# Side-chain edits in a nanobody designed against the toxin RelE

The target is the addiction module toxin RelE from an unclassified Planctomycetota bacterium, possibly one domain of it: MRVIGRPLLESFWKKHPQARNPLVRWVDIVEGAAWGSFADIRRTFRSADLYPVGGMRYVVFNIGGSKFRLTATIQYARRDIQGTVVISQIETHPEYDKH

The starting binder is a 120-residue nanobody (VHH): QVQLVESGGGLVQAGGSLRLSCAASGSSSPAFVMGWYRQAPGKQREVVATSEIAGITYYADSVKGRFTISRDNDKNTVDLQMNNLKPEDTADYYCRADYFLRSGKLEGYWGQGTQVTVSS

Predicted complex (target, then binder):
């Protein structure tokens, strides 16, 4: 998969250094993957969730266990087309806000 | 609580233009998705356009090239510029904002609606 929106991740881990290694690992896994469906995503990331909102479908990834949440849109891979992951948001998970 | 306040509806002749505005309040975080939906009498509510926090937009096929959604994350506002209006655009227009809850679920909030009437 091609990953679009890496500057969002870089800006985020400047504020949250704990996110850098998990996000770098997530990018490496995603760039090595060829996802043809949401089932393929769930095979790679068991905790991934699908959220239909309006005319869009968003996939939510849990990063660093449950510490961080990454939300993206997915253009699935096909035989002759590389898939694309467009990062929409990276944030601290609500469980971290309890401090 | 999240509250959405809509404005800009009215009566316009076919070929005319309107701009709808919506302001969201009551959350310290910006909405993940903001958008416009519409409902004509006797029909189901349908999506018109959405804008997510990173600037990705969606348009229904019936409005592509005529409507433009824009968003200001600092003001928590979303606007819909509607050009070349047609009688079939006549509907109640609703603002919606979707927020991530502490549980990690998305929850949507609706505005009160604003009427758009396009006369032939």
């Amino acid at each position: 998969m091609r990953v679009i929106g890496r500057p969002l991740l870089e800006s985020f881990w400047k504020k949250h250094p704990q996110a850098r290694n998990p996000l770098v690992r997530w990018v490496d896994i995603v760039e090595g993957a060829a996802w043809g469906s949401f089932a393929d995503i769930r095979r790679t990331f068991r905790s991934a969730d699908l959220y239909p909102v309006g005319g869009m479908r968003y996939v939510v990834f849990n990063i660093g266990g449950s510490k961080f949440r990454l939300t993206a849109t997915i253009q699935y891979a096909r035989r002759d087309i590389q898939g694309t992951v467009v990062i929409s948001q990276i944030e601290t998970h609500p469980e971290y806000d309890k401090h | 609580q999240v509250q959405l306040v809509e404005s800009g509806g009215g009566l316009v002749q076919a070929g005319g233009s309107l701009r709808l505005s919506c302001a969201a309040s009551g959350s310290s975080s910006p909405a993940f998705v903001m958008g416009w939906y519409r409902q004509a009498p006797g029909k189901q509510r349908e999506v018109v356009a959405t804008s997510e926090i990173a600037g990705i937009t969606y348009y229904a096929d019936s409005v592509k090239g005529r409507f433009t959604i824009s968003r200001d994350n600092d003001k928590n506002t979303v606007d819909l510029q509607m050009n070349n209006l047609k009688p079939e655009d006549t509907a109640d227009y609703y603002c919606r904002a979707d927020y991530f809850l502490r549980s990690g679920k998305l929850e949507g909030y609706w505005g009160q609606g604003t009427q758009v009437t396009v006369s032939s």

The target site comprises the strand residues Tyr51, Val53, Met56, Tyr58, Val60, Arg69, Thr71, Val86, Ile87, Ser88, Gln89 and Glu91, together with the loop residues Gly54, Gly55 and Pro94 through His99. Numbering is sequential along each chain and follows no antibody scheme. All structures and outcomes are computed, and none has been confirmed by experiment.

Each variant is built on the current lead, the best design so far, and compared with it. The first lead is the starting binder, which has no reliable predicted position on the target. Edits always refer to binder residues.

## 1. Val33→Met and Asp98→Met

With Val33→Met in CDR1 and Asp98→Met in CDR3, the variant is predicted to bind worse. Both edits introduce a long, flexible, nonpolar side chain, and the second removes a negative charge. Neither design docks reliably, so contacts cannot explain the difference. The starting binder remains the current lead.

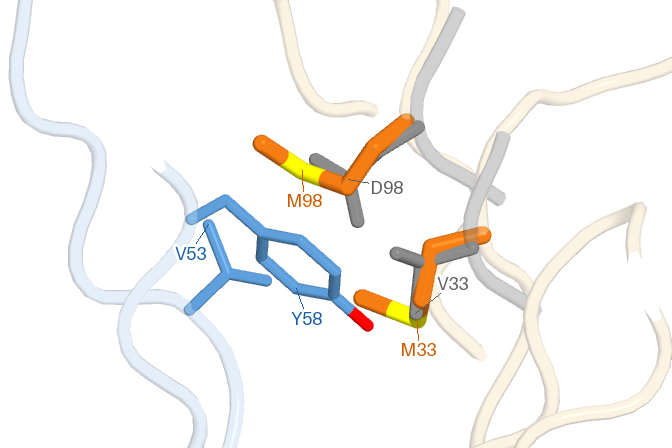
Val33→Met and Asp98→Met are shown with target Val53 and Tyr58, with old side chains gray, new ones orange and target residues blue. Here and below, any dashes link polar atoms that lie close in one sampled model; only those that persist from model to model count as bonds in the text.

## 2. Phe100→Val

The CDR3 edit Phe100→Val is predicted to be deleterious. It exchanges an aromatic ring for a small branched side chain, reducing the nonpolar surface the loop can offer. The placement of the binder is still uncertain, so no particular contact accounts for the loss. Phe100 is retained.

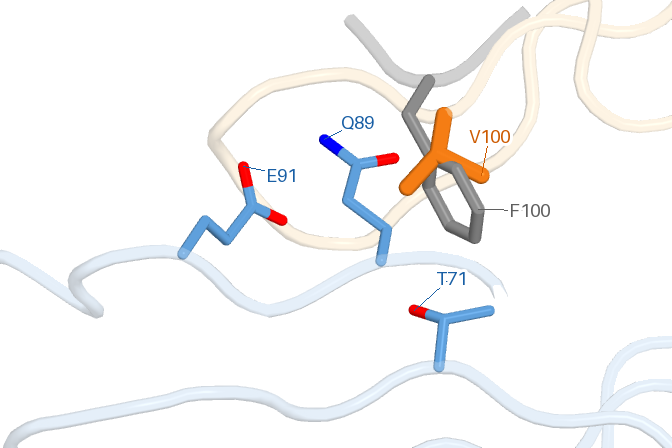
Phe100→Val is shown with target Thr71, Gln89 and Glu91, with the old binder laid onto the new pose.

## 3. Glu52→Asp

On making Glu52→Asp in CDR2, predicted affinity increases greatly. The complex now has a well-defined arrangement, in which binder Asp52 hydrogen-bonds to target Tyr58 and Ser88 and also rests against that tyrosine.

The edit keeps the charge and shortens the side chain by one methylene. The shorter reach probably places the carboxylate where it can accept hydrogen bonds from both target hydroxyls, although the glutamate has no dependable geometry for comparison. This variant becomes the current lead.

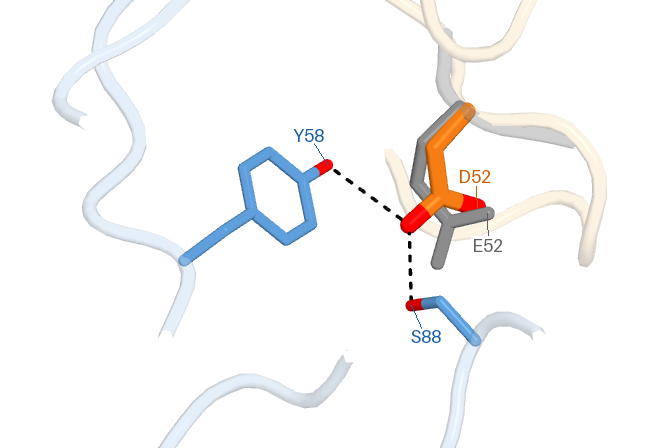
Glu52→Asp is shown with target Tyr58 and Ser88.

## 4. Ala31→Pro and Glu107→Ile

Together, Ala31→Pro in CDR1 and Glu107→Ile in CDR3 are predicted to be neutral. Neither position makes a consistent contact with the target before or after, which may explain why added rigidity and a lost charge are tolerated. Elsewhere, hydrogen bonds from binder Thr50 to the backbone of target Gly54, and from the binder Gly104 backbone to target Tyr51, disappear without an evident net cost. Neither edit is kept.

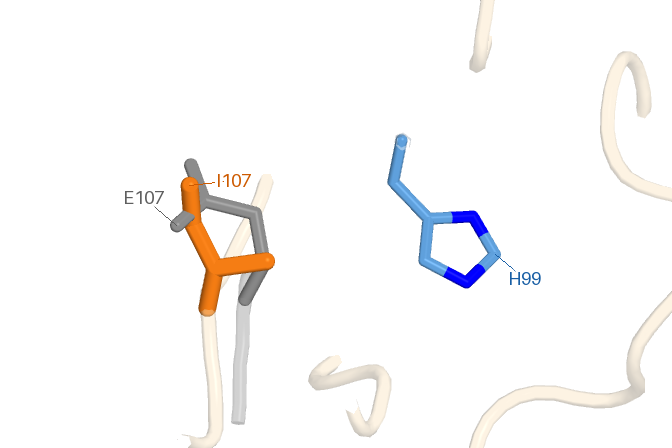
Glu107→Ile is shown with target His99.

## 5. Ser27→Arg and Ser29→Arg

The CDR1 pair Ser27→Arg and Ser29→Arg is predicted to strengthen binding. Neither serine engages the target consistently. Binder Arg29 now forms a salt bridge with target Glu91, and both hydrogen-bonds to and lies against target Tyr96. Arg27 has no stable partner in this model, and binder Arg102 loses contact with target Pro94.

Long, positive side chains plausibly suit this region, which carries the acidic target residues Glu91, Glu95 and Asp97. The gain cannot be assigned to either arginine alone, and both enter the current lead.

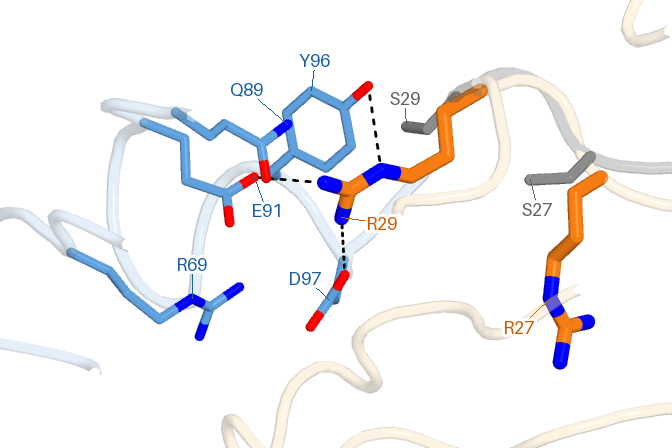
Ser27→Arg and Ser29→Arg are shown with target Arg69, Gln89, Glu91, Tyr96 and Asp97.

## 6. Tyr58→Asn

Tyr58→Asn in CDR2 leaves the score about the same. The binder's tyrosine lies over target Gly55 and Met56, whereas the asparagine keeps the Met56 contact and hydrogen-bonds to the backbone of target Gly54. Binder Thr50 loses its own hydrogen bond and packing with Gly54, and binder Arg29 no longer lies against target Tyr96. The new bond may simply offset these losses. The current lead keeps its tyrosine.

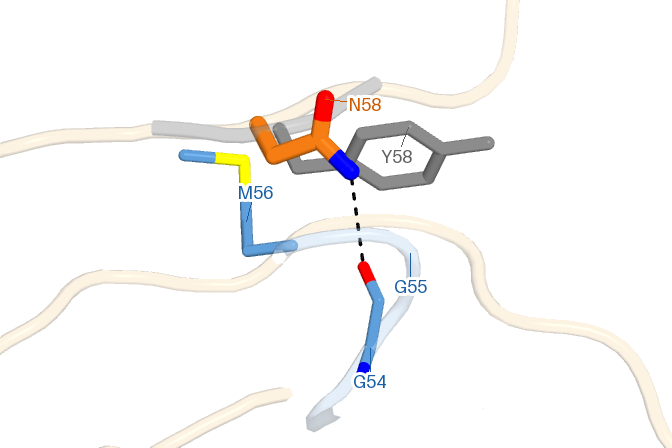
Binder Tyr58→Asn is shown with target Gly54, Gly55 and Met56.

## 7. Asp98→Tyr and Phe100→Tyr

The variant carrying Asp98→Tyr and Phe100→Tyr, both in CDR3, is inferior by the score. Binder position 98 touches target Val53 with either side chain. Binder Phe100 sits against target Val60, Arg69 and Thr71, while Tyr100 keeps Arg69, hydrogen-bonds to Thr71 and loses Val60. Also lost are the contact of binder Arg102 with target Asp97 and the backbone hydrogen bond from binder Gly104 to target Tyr51.

The new hydrogen bond may not repay the lost nonpolar contact, but either edit could be responsible. Both are discarded.

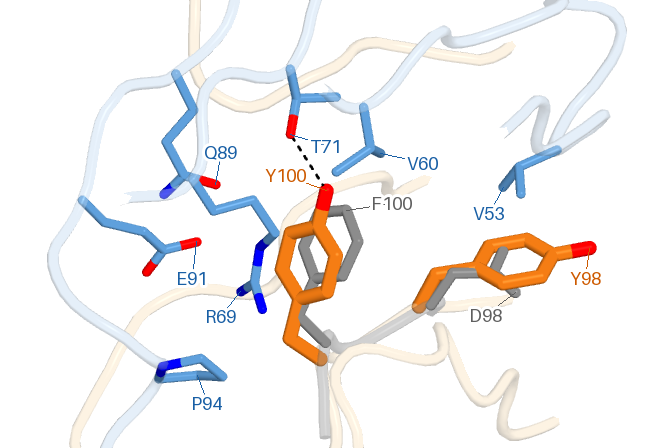
Asp98→Tyr and Phe100→Tyr are shown with target Val53, Val60, Arg69, Thr71, Gln89, Glu91 and Pro94.

## 8. Asp52→Thr

With Asp52→Thr in CDR2, predicted affinity decreases sharply. Threonine still touches target Tyr58, but the hydrogen bonds to Tyr58 and Ser88 are gone. Its lone hydroxyl apparently cannot substitute for a carboxylate.

The disturbance spreads: binder Arg29, Phe32 and Phe100 lose packing against target Tyr96, Ser88 and Thr71, respectively. Binder Ile56 gains contact with Ser88, while binder Arg102 approaches the like charge of target Lys98. These shifts suggest that Asp52 helps position the whole interface, and it is retained.

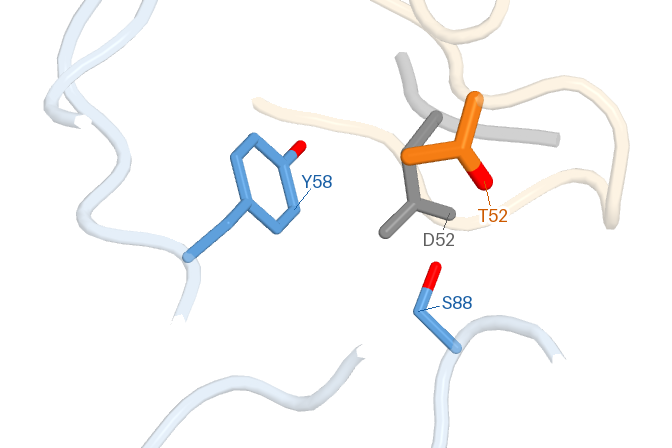
Asp52→Thr is shown with target Tyr58 and Ser88.

## 9. Arg29→Ser and Ile56→Asn

Combining Arg29→Ser in CDR1 with Ile56→Asn in CDR2 is predicted to weaken binding. The serine gives up the arginine's interactions with target Glu91 and Tyr96. The asparagine trades a hydrophobic contact with target Val86 for a hydrogen bond to target Ser88. Binder Phe100 and Arg102 also lose contact with target Arg69 and Asp97, respectively.

A polar amide is a poor partner for valine, but this variant cannot separate that cost from the loss of the salt bridge. The current lead is unchanged.

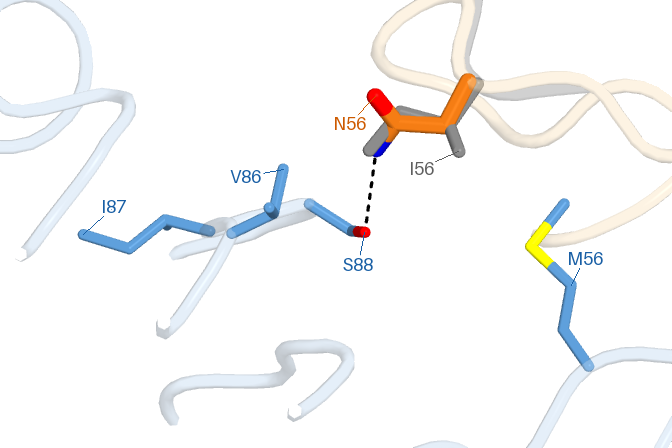
Ile56→Asn is shown with target Met56, Val86, Ile87 and Ser88.

## 10. Arg29→Ser and Asp52→Asn

When Arg29→Ser is paired with Asp52→Asn, the variant is predicted to bind worse. Binder Ser29 lacks the Glu91 and Tyr96 interactions, and here touches and hydrogen-bonds to target His99. Binder Asn52 preserves the aspartate's contacts with target Tyr58 and Ser88, including the hydrogen bonds. Binder Lys105 gains contact with target Tyr51, and binder Ile53 leaves target Gln89.

A neutral amide generally accepts hydrogen bonds less strongly than a carboxylate, so similar contacts may be worth less. The two edits are confounded, and neither is carried forward.

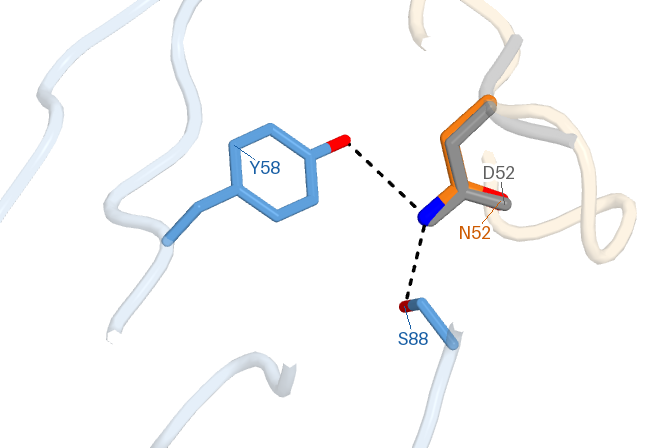
Asp52→Asn is shown with target Tyr58 and Ser88.

## 11. Asp52→Lys and Tyr58→Phe

The CDR2 edits Asp52→Lys and Tyr58→Phe are predicted to be strongly deleterious. In the current lead, binder Asp52 bonds to target Tyr58 and Ser88, and binder Tyr58 covers target Gly55 and Met56. The variant no longer adopts a reliable position at all.

Lysine is longer, oppositely charged and unable to accept hydrogen bonds through its ammonium group. It is the likelier cause, since binder position 58 tolerates asparagine, although neither edit is tested alone. Both are rejected.

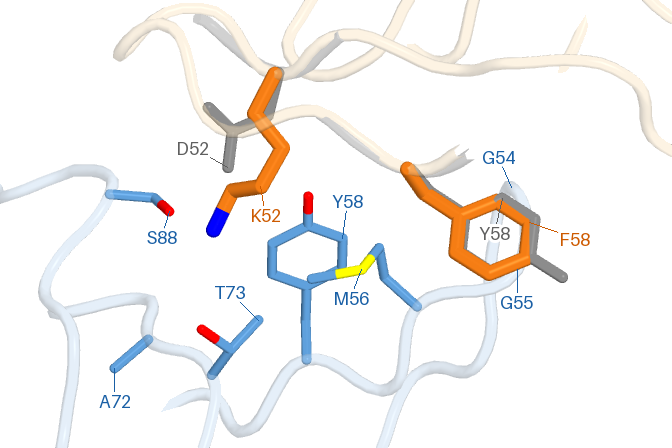
Asp52→Lys and Tyr58→Phe are shown with target Gly54, Gly55, Met56, Tyr58, Ala72, Thr73 and Ser88, with the variant laid onto the earlier design's pose.

## 12. Phe32→Val

Predicted affinity decreases with Phe32→Val in CDR1. The binder's ring spans target Tyr58, Thr71, Ser88 and Gln89, whereas valine only grazes Gln89. Binder Arg29, Phe100 and Arg102 also lose packing against target Tyr96, Thr71 and Asp97, respectively. The ring probably fills space over the target strands and supports neighboring contacts in a way that valine cannot. Phe32 stays.

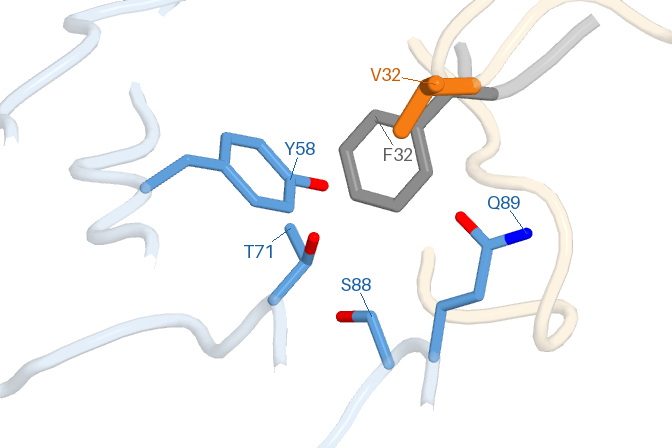
Phe32→Val is shown with target Tyr58, Thr71, Ser88 and Gln89.

## 13. Phe100→Val and Gly104→His

With Phe100→Val and Gly104→His in CDR3, the variant is predicted to bind far worse. Binder Val100 keeps target Arg69 but loses Val60 and Thr71. Binder His104 preserves the backbone hydrogen bond to target Tyr51, touches Val60, Arg69 and His93, and hydrogen-bonds to Asn62 and His93. Binder Leu101 and Lys105 gain backbone hydrogen bonds to target Arg69 and Tyr51, respectively, and binder Arg102 shifts from target Asp97 to Tyr96.

Added contacts thus do not guarantee a better prediction. Loss of the ring is a plausible cause, consistent with variant 2, but the histidine may contribute. Neither edit is kept.

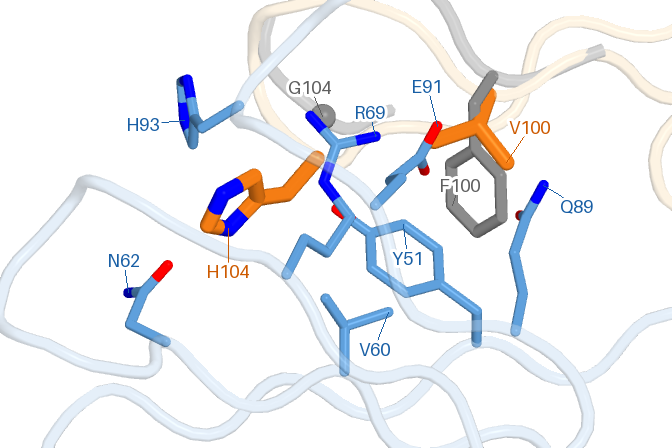
Phe100→Val and Gly104→His are shown with target Tyr51, Val60, Asn62, Arg69, Gln89, Glu91 and His93.

## 14. Gly104→Ile

The single CDR3 edit Gly104→Ile is predicted to be neutral. The backbone hydrogen bond to target Tyr51 persists, and the new side chain reaches target Arg69 and His93. Meanwhile, binder Val47 in the framework loses target Gly54, and binder Arg102 loses target Asp97. There appears to be room for a side chain here, with gains and losses roughly canceling. The current lead keeps glycine.

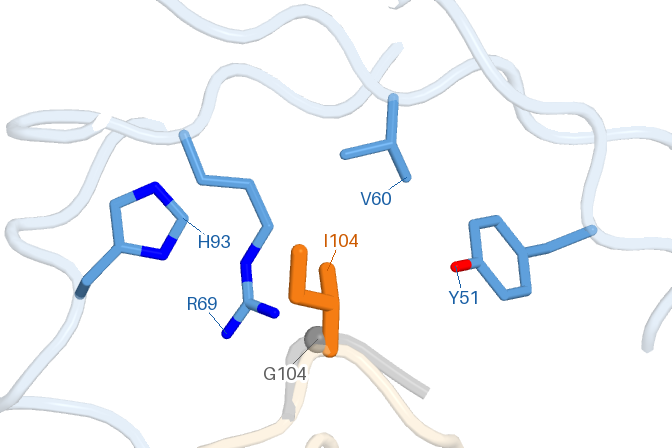
Gly104→Ile is shown with target Tyr51, Val60, Arg69 and His93.

## 15. Phe100→Trp

Phe100→Trp in CDR3 yields a variant that is superior by the score. Tryptophan retains target Val60 and Arg69, gives up Thr71, extends to Tyr51 and hydrogen-bonds to Gln89. The binder Gly104 backbone also gains a hydrogen bond to target Arg69.

The indole probably succeeds by combining a wider nonpolar face with an NH donor. The tyrosine in variant 7 also forms a hydrogen bond, but loses Val60 in doing so. Trp100 joins the current lead.

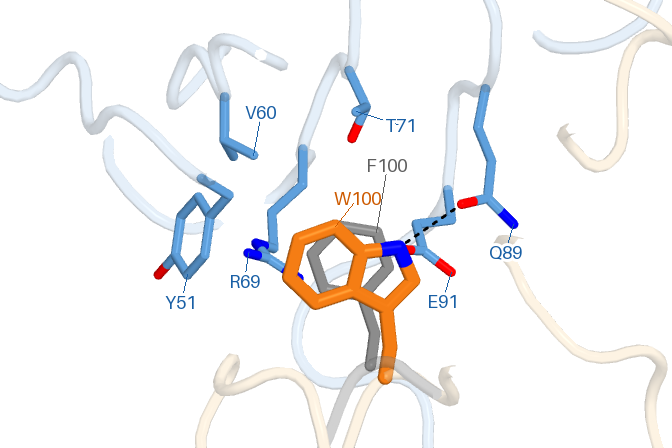
Phe100→Trp is shown with target Tyr51, Val60, Arg69, Thr71, Gln89 and Glu91.

## 16. Arg29→Ser

Made alone, Arg29→Ser in CDR1 leaves predicted affinity essentially unchanged. In the current lead, the arginine forms a salt bridge with target Glu91 and touches target Asp97, while the serine has no lasting contact. The salt bridge therefore seems to add little, perhaps because water competes for both charges.

This points toward Ile56→Asn and Asp52→Asn as the costly edits in variants 9 and 10, and toward a role for Arg27 in variant 5. These inferences are tentative, because those variants lack Trp100. Arg29 is retained.

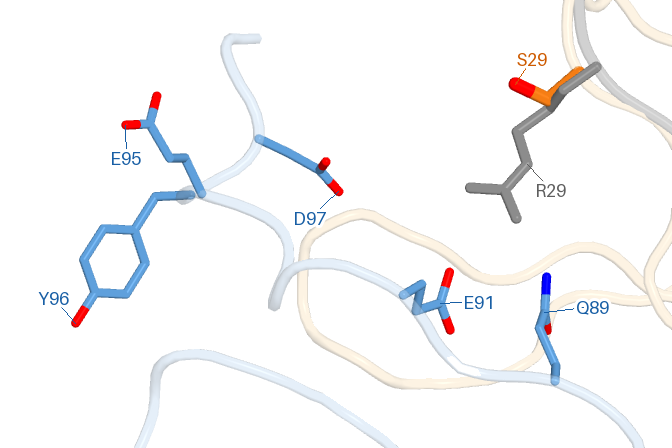
Arg29→Ser is shown with target Gln89, Glu91, Glu95, Tyr96 and Asp97.

## The final design

The best design overall is variant 15: QVQLVESGGGLVQAGGSLRLSCAASGRSRPAFVMGWYRQAPGKQREVVATSDIAGITYYADSVKGRFTISRDNDKNTVDLQMNNLKPEDTADYYCRADYWLRSGKLEGYWGQGTQVTVSS

It carries Ser27→Arg, Ser29→Arg, Glu52→Asp and Phe100→Trp. It is predicted to bind far better than the starting binder, and its interface is modelled with confidence. In this complex, binder Arg27 forms a salt bridge with target Asp97 and touches His99, while binder Ser28 hydrogen-bonds to the backbone of target Lys98.

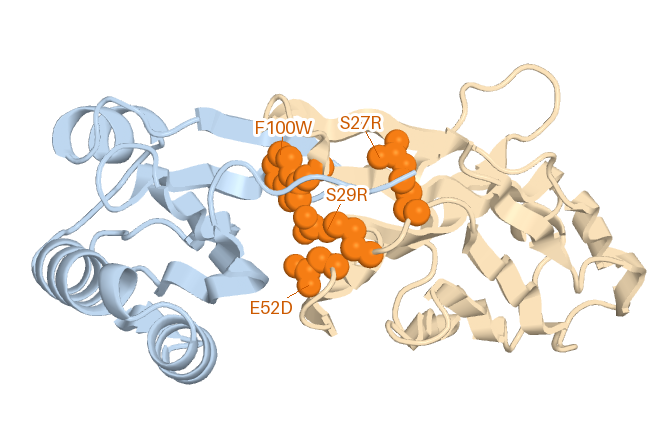
The whole final complex is shown with the target pale blue, the binder pale orange and the side chains that differ from the start as orange spheres.

## What this target wants from a binder

The predictions favor, above all, a short carboxylate at binder position 52, hydrogen-bonded to target Tyr58 and Ser88. Glutamate and threonine fare far worse there, and the variants containing asparagine or lysine also fall behind.

They also favor aromatic side chains over the target strands: phenylalanine at binder position 32, against target Tyr58, Thr71, Ser88 and Gln89, and tryptophan at position 100, against Tyr51, Val60 and Arg69 with a hydrogen bond to Gln89. Shrinking either to valine is disfavored.

With less certainty, the predictions favor a hydrophobic residue at binder position 56 beside target Val86, and positive charge in CDR1 facing target Glu91 and Asp97, though Arg29 itself appears dispensable. Binder positions 31, 58, 104 and 107 tolerate some substitutions without gain. Trading the aspartate or the aromatic packing for extra contacts elsewhere is what the predictions most consistently disfavor.